Client: My target is a DUF7793 domain-containing protein from Flavobacteriales: MKAQNFDIETKISFITKLDDDMVRVEVKKNVEPELEDLEENYNAYQTLFKAQRLYFLIVFNEGSNTSLEVRNQFASQKRSSFKIAEAIVVQSMPHKLIANFVLKVQKPKHKMQVFNNEKEALDWLLYQRENQTK

The starting design is a 70-residue minibinder: SIEDDLTDEELREYLEKDLKEKKEVLKEMKEFYKENKDKWDPDVLRALMRLIRHVEEIIKEIKERLKELQ

Folding the sequences together gives this model.
Amino acid sequence: MKAQNFDIETKISFITKLDDDMVRVEVKKNVEPELEDLEENYNAYQTLFKAQRLYFLIVFNEGSNTSLEVRNQFASQKRSSFKIAEAIVVQSMPHKLIANFVLKVQKPKHKMQVFNNEKEALDWLLYQRENQTK
Amino acid sequence: SIEDDLTDEELREYLEKDLKEKKEVLKEMKEFYKENKDKWDPDVLRALMRLIRHVEEIIKEIKERLKELQ
């Protein structure tokens, strides 16, 4: 368990408000999220944020089932209009390659990209936010 | 979903394209599994196999929907 300071803990994650419109979601080890768990996270976002749409930094921990977690994150698209852009951080190059297969299968409508480095993922989100109006 | 706003003809074309793309991704995933099954961590391999099974189910569903549009 490598959780740091966070604003809200849900069953499946540690959630941190990074900015008025940007959230970091650290997914716990060895979880298999169900729809009600994803709804709990959505309610947590509503508690922390007044903004109607958010930038998401999703961080998967070592030992998590990364392809399943990425698929489940996409499956929570019930409120996909809530997501402006989503950067997904996985732990290794093999995990990144598998997550990219998930994205090819699910074809999310919002901007999504997979990284194996959290700093690069955050930089990408900041770039997307700077260029949103285009 | 995007599909809800399509005519039957447009939906058939969308599904045929989606089917082709899913079959190509499935082939890539299976080749990737074979190439790496002796090298990678079991958790990674399990994740890939679950995705393969999921895509196989998606393909089955697309084929069934195409039959309904005949």

What does the site look like?

Consultant: It centres on a mostly hydrophobic helical stretch of the target, including P94, L97, I98, F101, V102 and V105. Two binder helices and a loop cover it, with salt bridges to target E32, K104 and K107. All structures and binding changes here are computed, with no measurement to confirm them.

Client: The first variant is K22S+I58F. Binder K22 rests on target V105 and hydrogen-bonds to its backbone, near the like charge of target K107. Binder I58 only grazes V105.

Consultant: Predicted affinity falls sharply, and no reliable bound arrangement emerges. Serine may sacrifice lysine's contacts, or phenylalanine may crowd the interface.

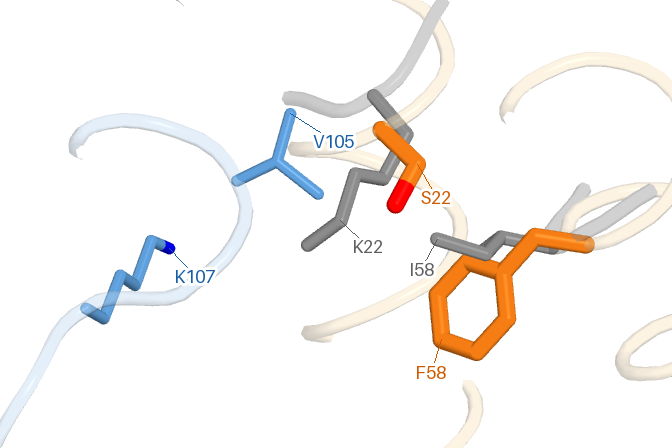
K22S+I58F near target V105 and K107, with old side chains gray, new ones orange and target residues blue. These views use one predicted model apiece and draw its polar contacts as dashes; the description keeps to bonds found in a majority of the models.

Client: What about K22W+V55M? Both original residues lie against target V105.

Consultant: This is expected to be a much weaker binder, and its placement is uncertain. Two larger side chains may not fit around the same valine.

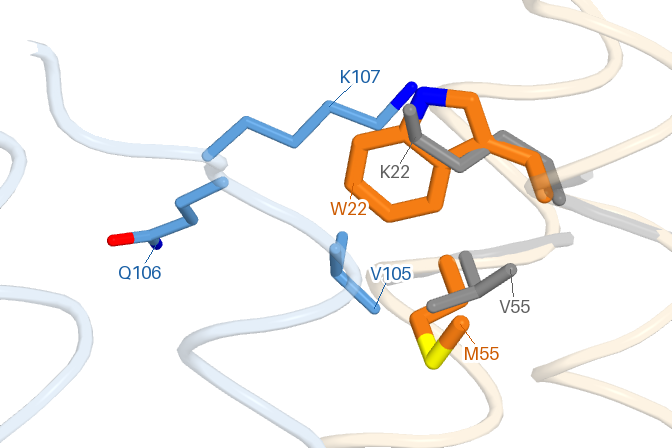
K22W+V55M laid onto the earlier design's pose, beside target V105, Q106 and K107.

Client: In I2V+E28M, binder I2 has no lasting target contact, while E28 touches target F101 and forms a salt bridge with K104.

Consultant: Predicted affinity is essentially unchanged, so the starting design remains the baseline. Methionine keeps the F101 contact without the salt bridge. Its nonpolar chain may compensate for the missing charge pair.

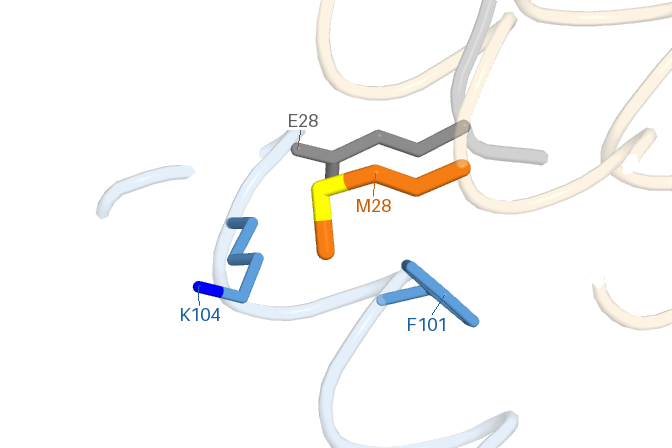
E28M beside target F101 and K104.

Client: And A47V+V55E? Binder A47 makes no steady contact, and V55 sits on target V105.

Consultant: That gives a large predicted loss, with no dependable pose. Pressing a carboxylate against valine is a plausible cost, although the two swaps cannot be separated.

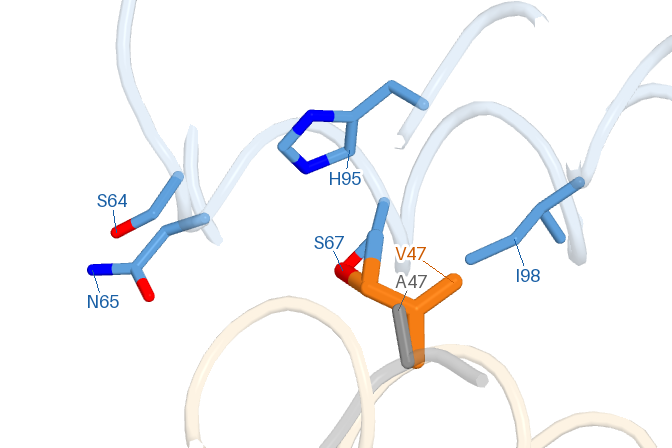
A47V among target S64, N65, S67, H95 and I98.

Client: K22E+A47F changes that same alanine, along with the lysine bonded to target V105's backbone.

Consultant: The pair is predicted to diminish binding greatly, leaving no trustworthy contacts to inspect. Glutamate might seem suited to nearby target K107, but losing lysine's contacts or adding a bulky ring could outweigh any attraction.

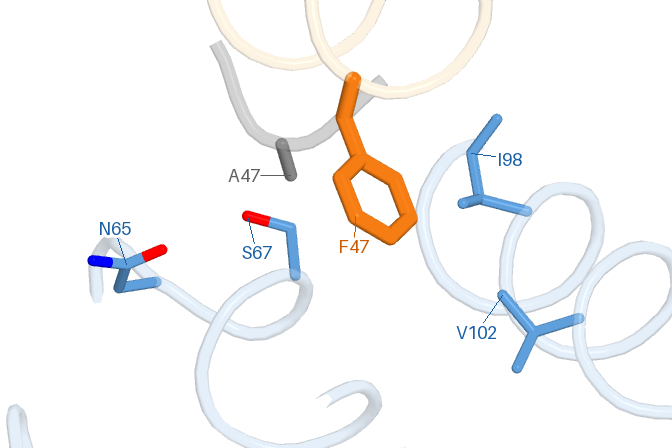
A47F among target N65, S67, I98 and V102.

Client: How does K22Y+E28F fare? The lysine contacts target V105, and the glutamate contacts target F101 and K104.

Consultant: Predicted affinity falls steeply, and the binder has no convincing placement. The earlier methionine variant tolerates losing the salt bridge, so suspicion rests on removing binder K22 or on the added aromatic bulk.

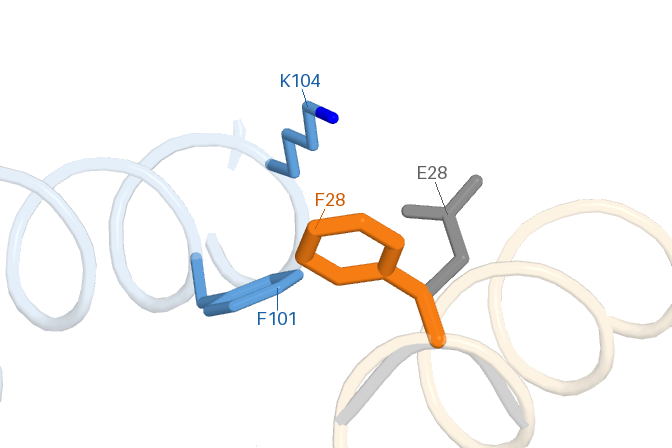
E28F laid onto the earlier design's pose, beside target F101 and K104.

Client: K22V+W40M replaces the lysine on target V105 and the loop tryptophan covering target P94 and L97.

Consultant: The predicted loss is large, again without a reliable pose. Valine cannot make lysine's side-chain hydrogen bond, and methionine lacks tryptophan's broad face, so two separate parts of the interface may loosen.

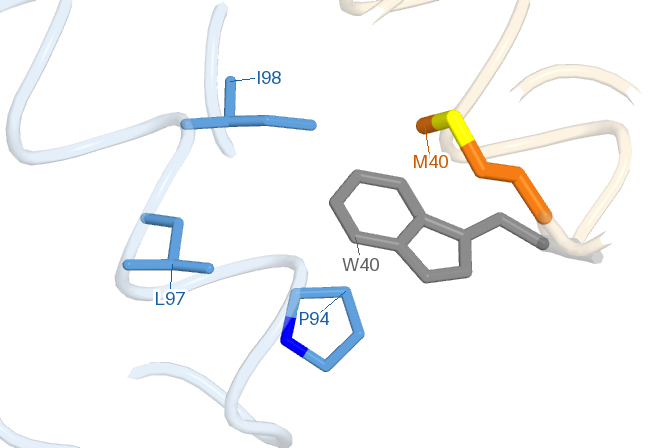
W40M laid onto the earlier design's pose, near target P94, L97 and I98.

Client: What about V25T+A47I? Binder V25 leans on target K104, while A47 has no steady partner.

Consultant: This is expected to be a stronger binder, and both swaps enter the baseline. Binder I47 reaches target N65 and I98, though binder V44 loses its I98 contact. The threonine only brushes target F101, K104 and V105. Filling unused space at position 47 is a likely explanation, but neither swap is tested alone.

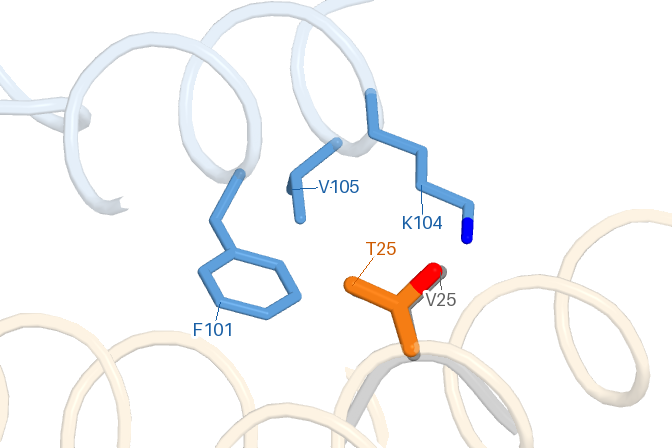
V25T beside target F101, K104 and V105.

Client: T25E+I47E then changes both that lightly touching threonine and the isoleucine on target N65 and I98.

Consultant: Predicted affinity falls far below the new baseline, and the bound geometry is unresolved. Glutamates beside this hydrophobic stretch probably pay heavily for shedding water.

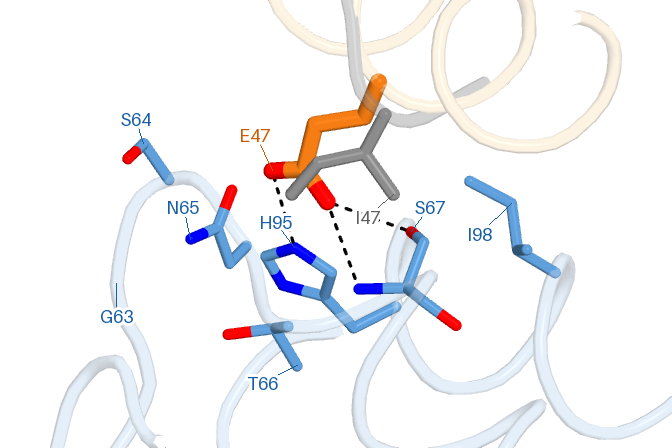
I47E with nearby target residues including N65, H95 and I98.

Client: In V44Y+L48V, binder V44 starts on target P94, and L48 on target I98.

Consultant: It is a large predicted loss. Tyrosine touches target T66, P94 and H95, and valine retains I98. Elsewhere, binder E28 leaves target F101, binder R50 loses its bridge to target E32, and binder H54 trades target L68 for F74. That suggests the binder shifts, gaining local contacts at the expense of overall fit.

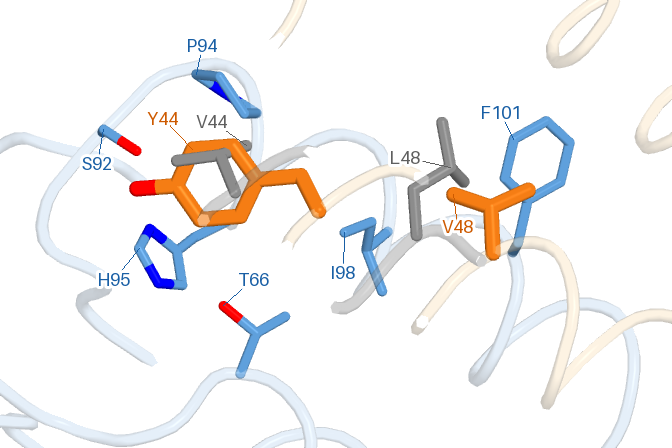
V44Y+L48V with target residues including T66, P94, H95 and I98.

Client: E28N+R50M alters two salt-bridging residues: binder E28 pairs with target K104 and touches F101, while binder R50 pairs with target E32.

Consultant: Together they are predicted to diminish binding severely. Asparagine keeps only F101, methionine finds no steady partner, and binder H54 loses target E69. Since the E28M variant manages without one bridge, the cost may lie in losing R50, or in asparagine being shorter and less suited to a helix.

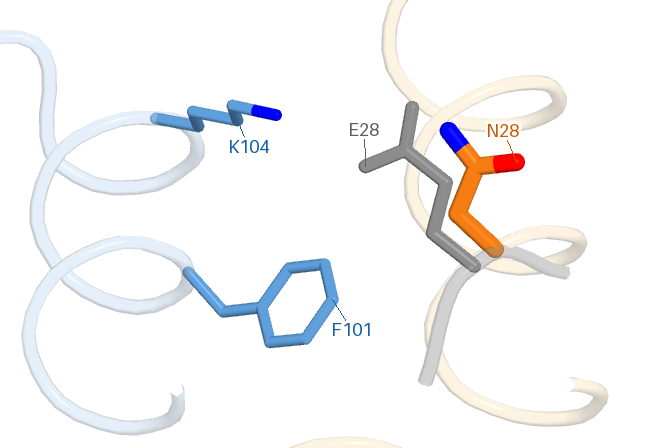
E28N beside target F101 and K104.

Client: And W40M+V55T? The tryptophan covers target P94 and L97, and the valine meets target V105.

Consultant: A much weaker binder is expected. Methionine holds no steady contact, and threonine merely skims V105. Binder T25 and V44 pick up target K104 and I98, while binder I47 and H54 lose target I98 and E69. Thinner hydrophobic coverage at both swapped positions probably contributes.

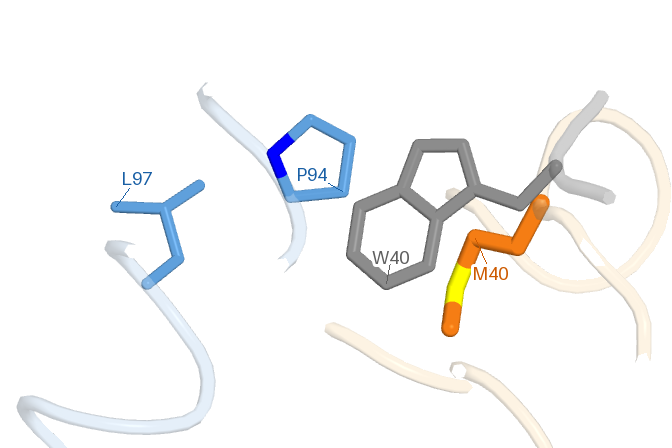
W40M beside target P94 and L97.

Client: W40F+L51I changes that tryptophan on target P94 and L97, plus the leucine spanning target L68, F101 and V102.

Consultant: Predicted affinity falls. Phenylalanine retains only P94, and isoleucine only V102. Binder K22 also stops packing against target V105, and binder I47 against target I98. Similar chemistry apparently cannot make up for different reach and shape.

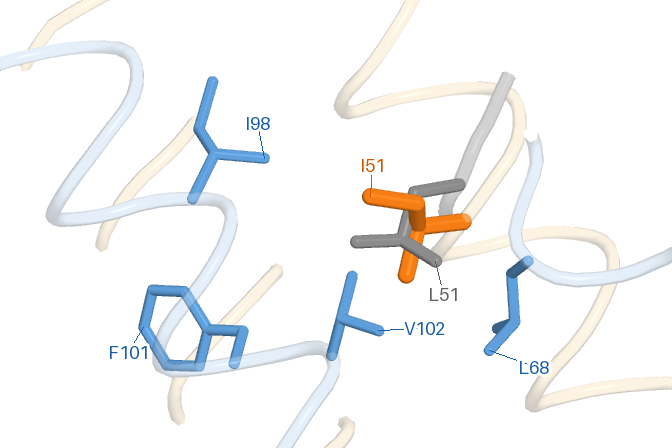
L51I among target L68, I98, F101 and V102.

Client: What happens with L48V+H54Y? Binder L48 contacts target I98, and H54 lies against target L68 and E69.

Consultant: There is a large predicted loss. Those contacts all persist, and tyrosine adds a hydrogen bond to target N72, so the contacts do not explain the result.

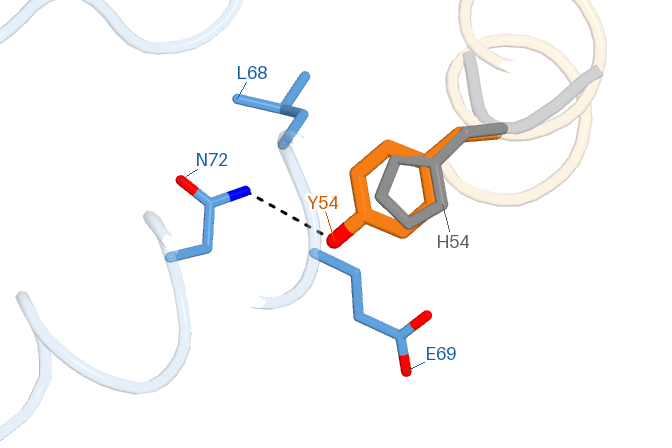
H54Y beside target L68, E69 and N72.

Client: W40Y+L51R returns to the tryptophan on target P94 and L97 and the leucine on target L68, F101 and V102.

Consultant: This variant is expected to be a weaker binder. Tyrosine keeps only P94. Arginine retains V102 and hydrogen-bonds to target N65 and the T66 backbone, but gives up L68 and F101. The polar bonds seem not to repay the lost hydrophobic packing.

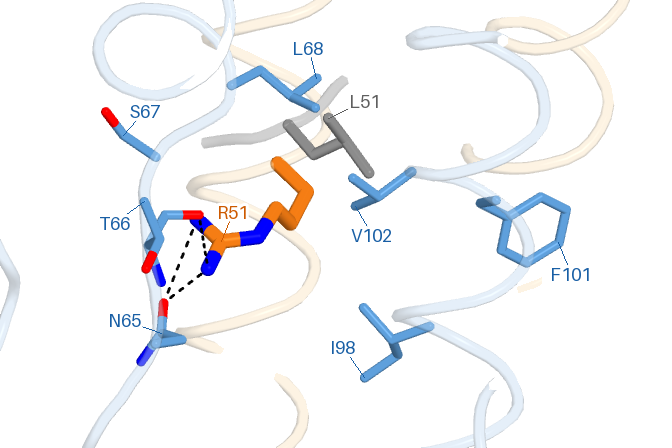
L51R with target residues including N65, T66, L68, F101 and V102.

Client: How about I47L+H54A? The isoleucine touches target N65 and I98, and the histidine touches target L68 and E69.

Consultant: The pair is predicted to boost binding, and both swaps join the baseline. Leucine keeps N65 alone, and alanine just grazes L68, so the contacts offer no direct explanation. Both new residues favor helices, which might stabilize the binder's second helix.

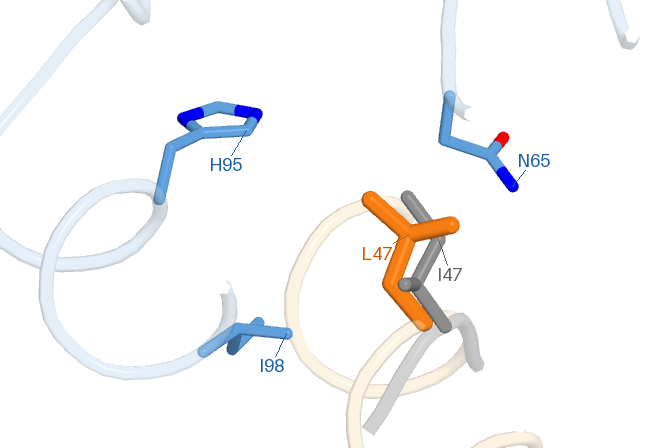
I47L beside target N65, H95 and I98.

Client: E28S+L48V replaces the glutamate on target F101 and K104 and the leucine on target I98.

Consultant: Predicted affinity falls sharply. The F101 and I98 contacts remain, but the salt bridge goes. Every variant containing L48V shows a large predicted loss, hinting that a shorter, beta-branched residue fits poorly there, though it always comes with another swap.

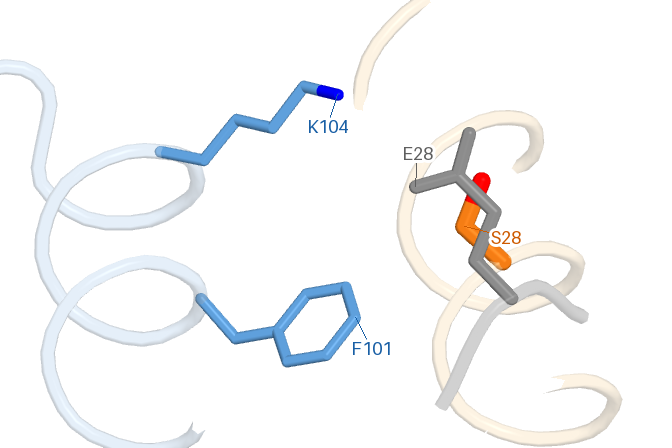
E28S beside target F101 and K104.

Client: And L51F+A54N? Binder L51 spans target L68, F101 and V102, while A54 lightly touches L68.

Consultant: That is a predicted loss. Phenylalanine keeps only V102, and asparagine scarcely reaches L68, although binder L47 gains target I98. The rigid ring may be unable to fit between leucine's three partners.

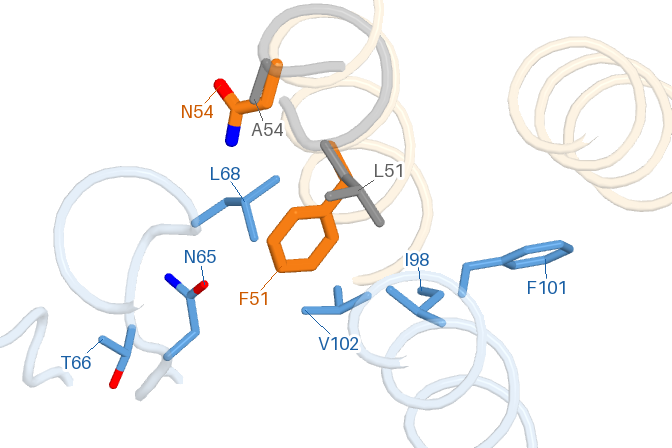
L51F+A54N with target residues including L68, I98, F101 and V102.

Client: Which design comes out best overall?

Consultant: It carries V25T+A47L+H54A relative to the start. It is expected to be a much stronger binder than the starting design, and its interface is modelled with confidence: SIEDDLTDEELREYLEKDLKEKKETLKEMKEFYKENKDKWDPDVLRLLMRLIRAVEEIIKEIKERLKELQ

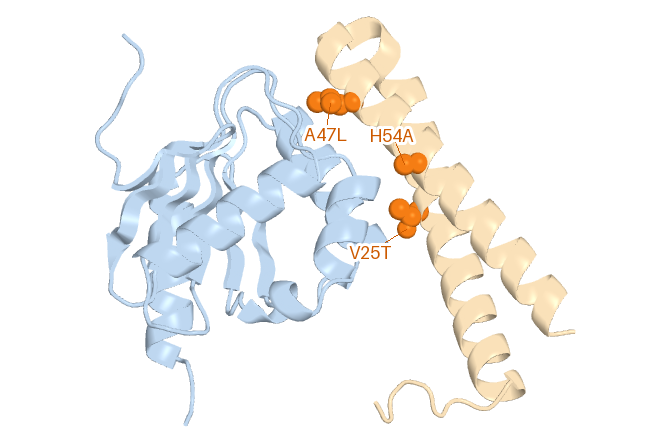
The whole final complex, with the target pale blue, the binder pale orange and side chains that differ from the start as orange spheres.

Client: So what does this target want from a binder?

Consultant: The predictions favor closely fitting hydrophobic side chains: binder W40 over target P94 and L97, L48 on target I98, L51 across target L68, F101 and V102, and V55 on target V105. Binder M29 and F32 also cover target F101, though no variant probes them. Leucine at binder position 47, a small alanine at 54 and threonine at 25 are favored in combination.

Around that core, the predictions favor keeping binder K22's hydrogen bond to the target V105 backbone and binder R50's bridge to target E32. Binder position 28 appears to accept glutamate or methionine.

They disfavor variants that put glutamate at binder 25, 47 or 55, shrink W40 or L48, reshape L51, or add tyrosine at 44 or 54. Because the swaps come in pairs, each preference is an inference, but overall fit seems to matter more here than extra hydrogen bonds.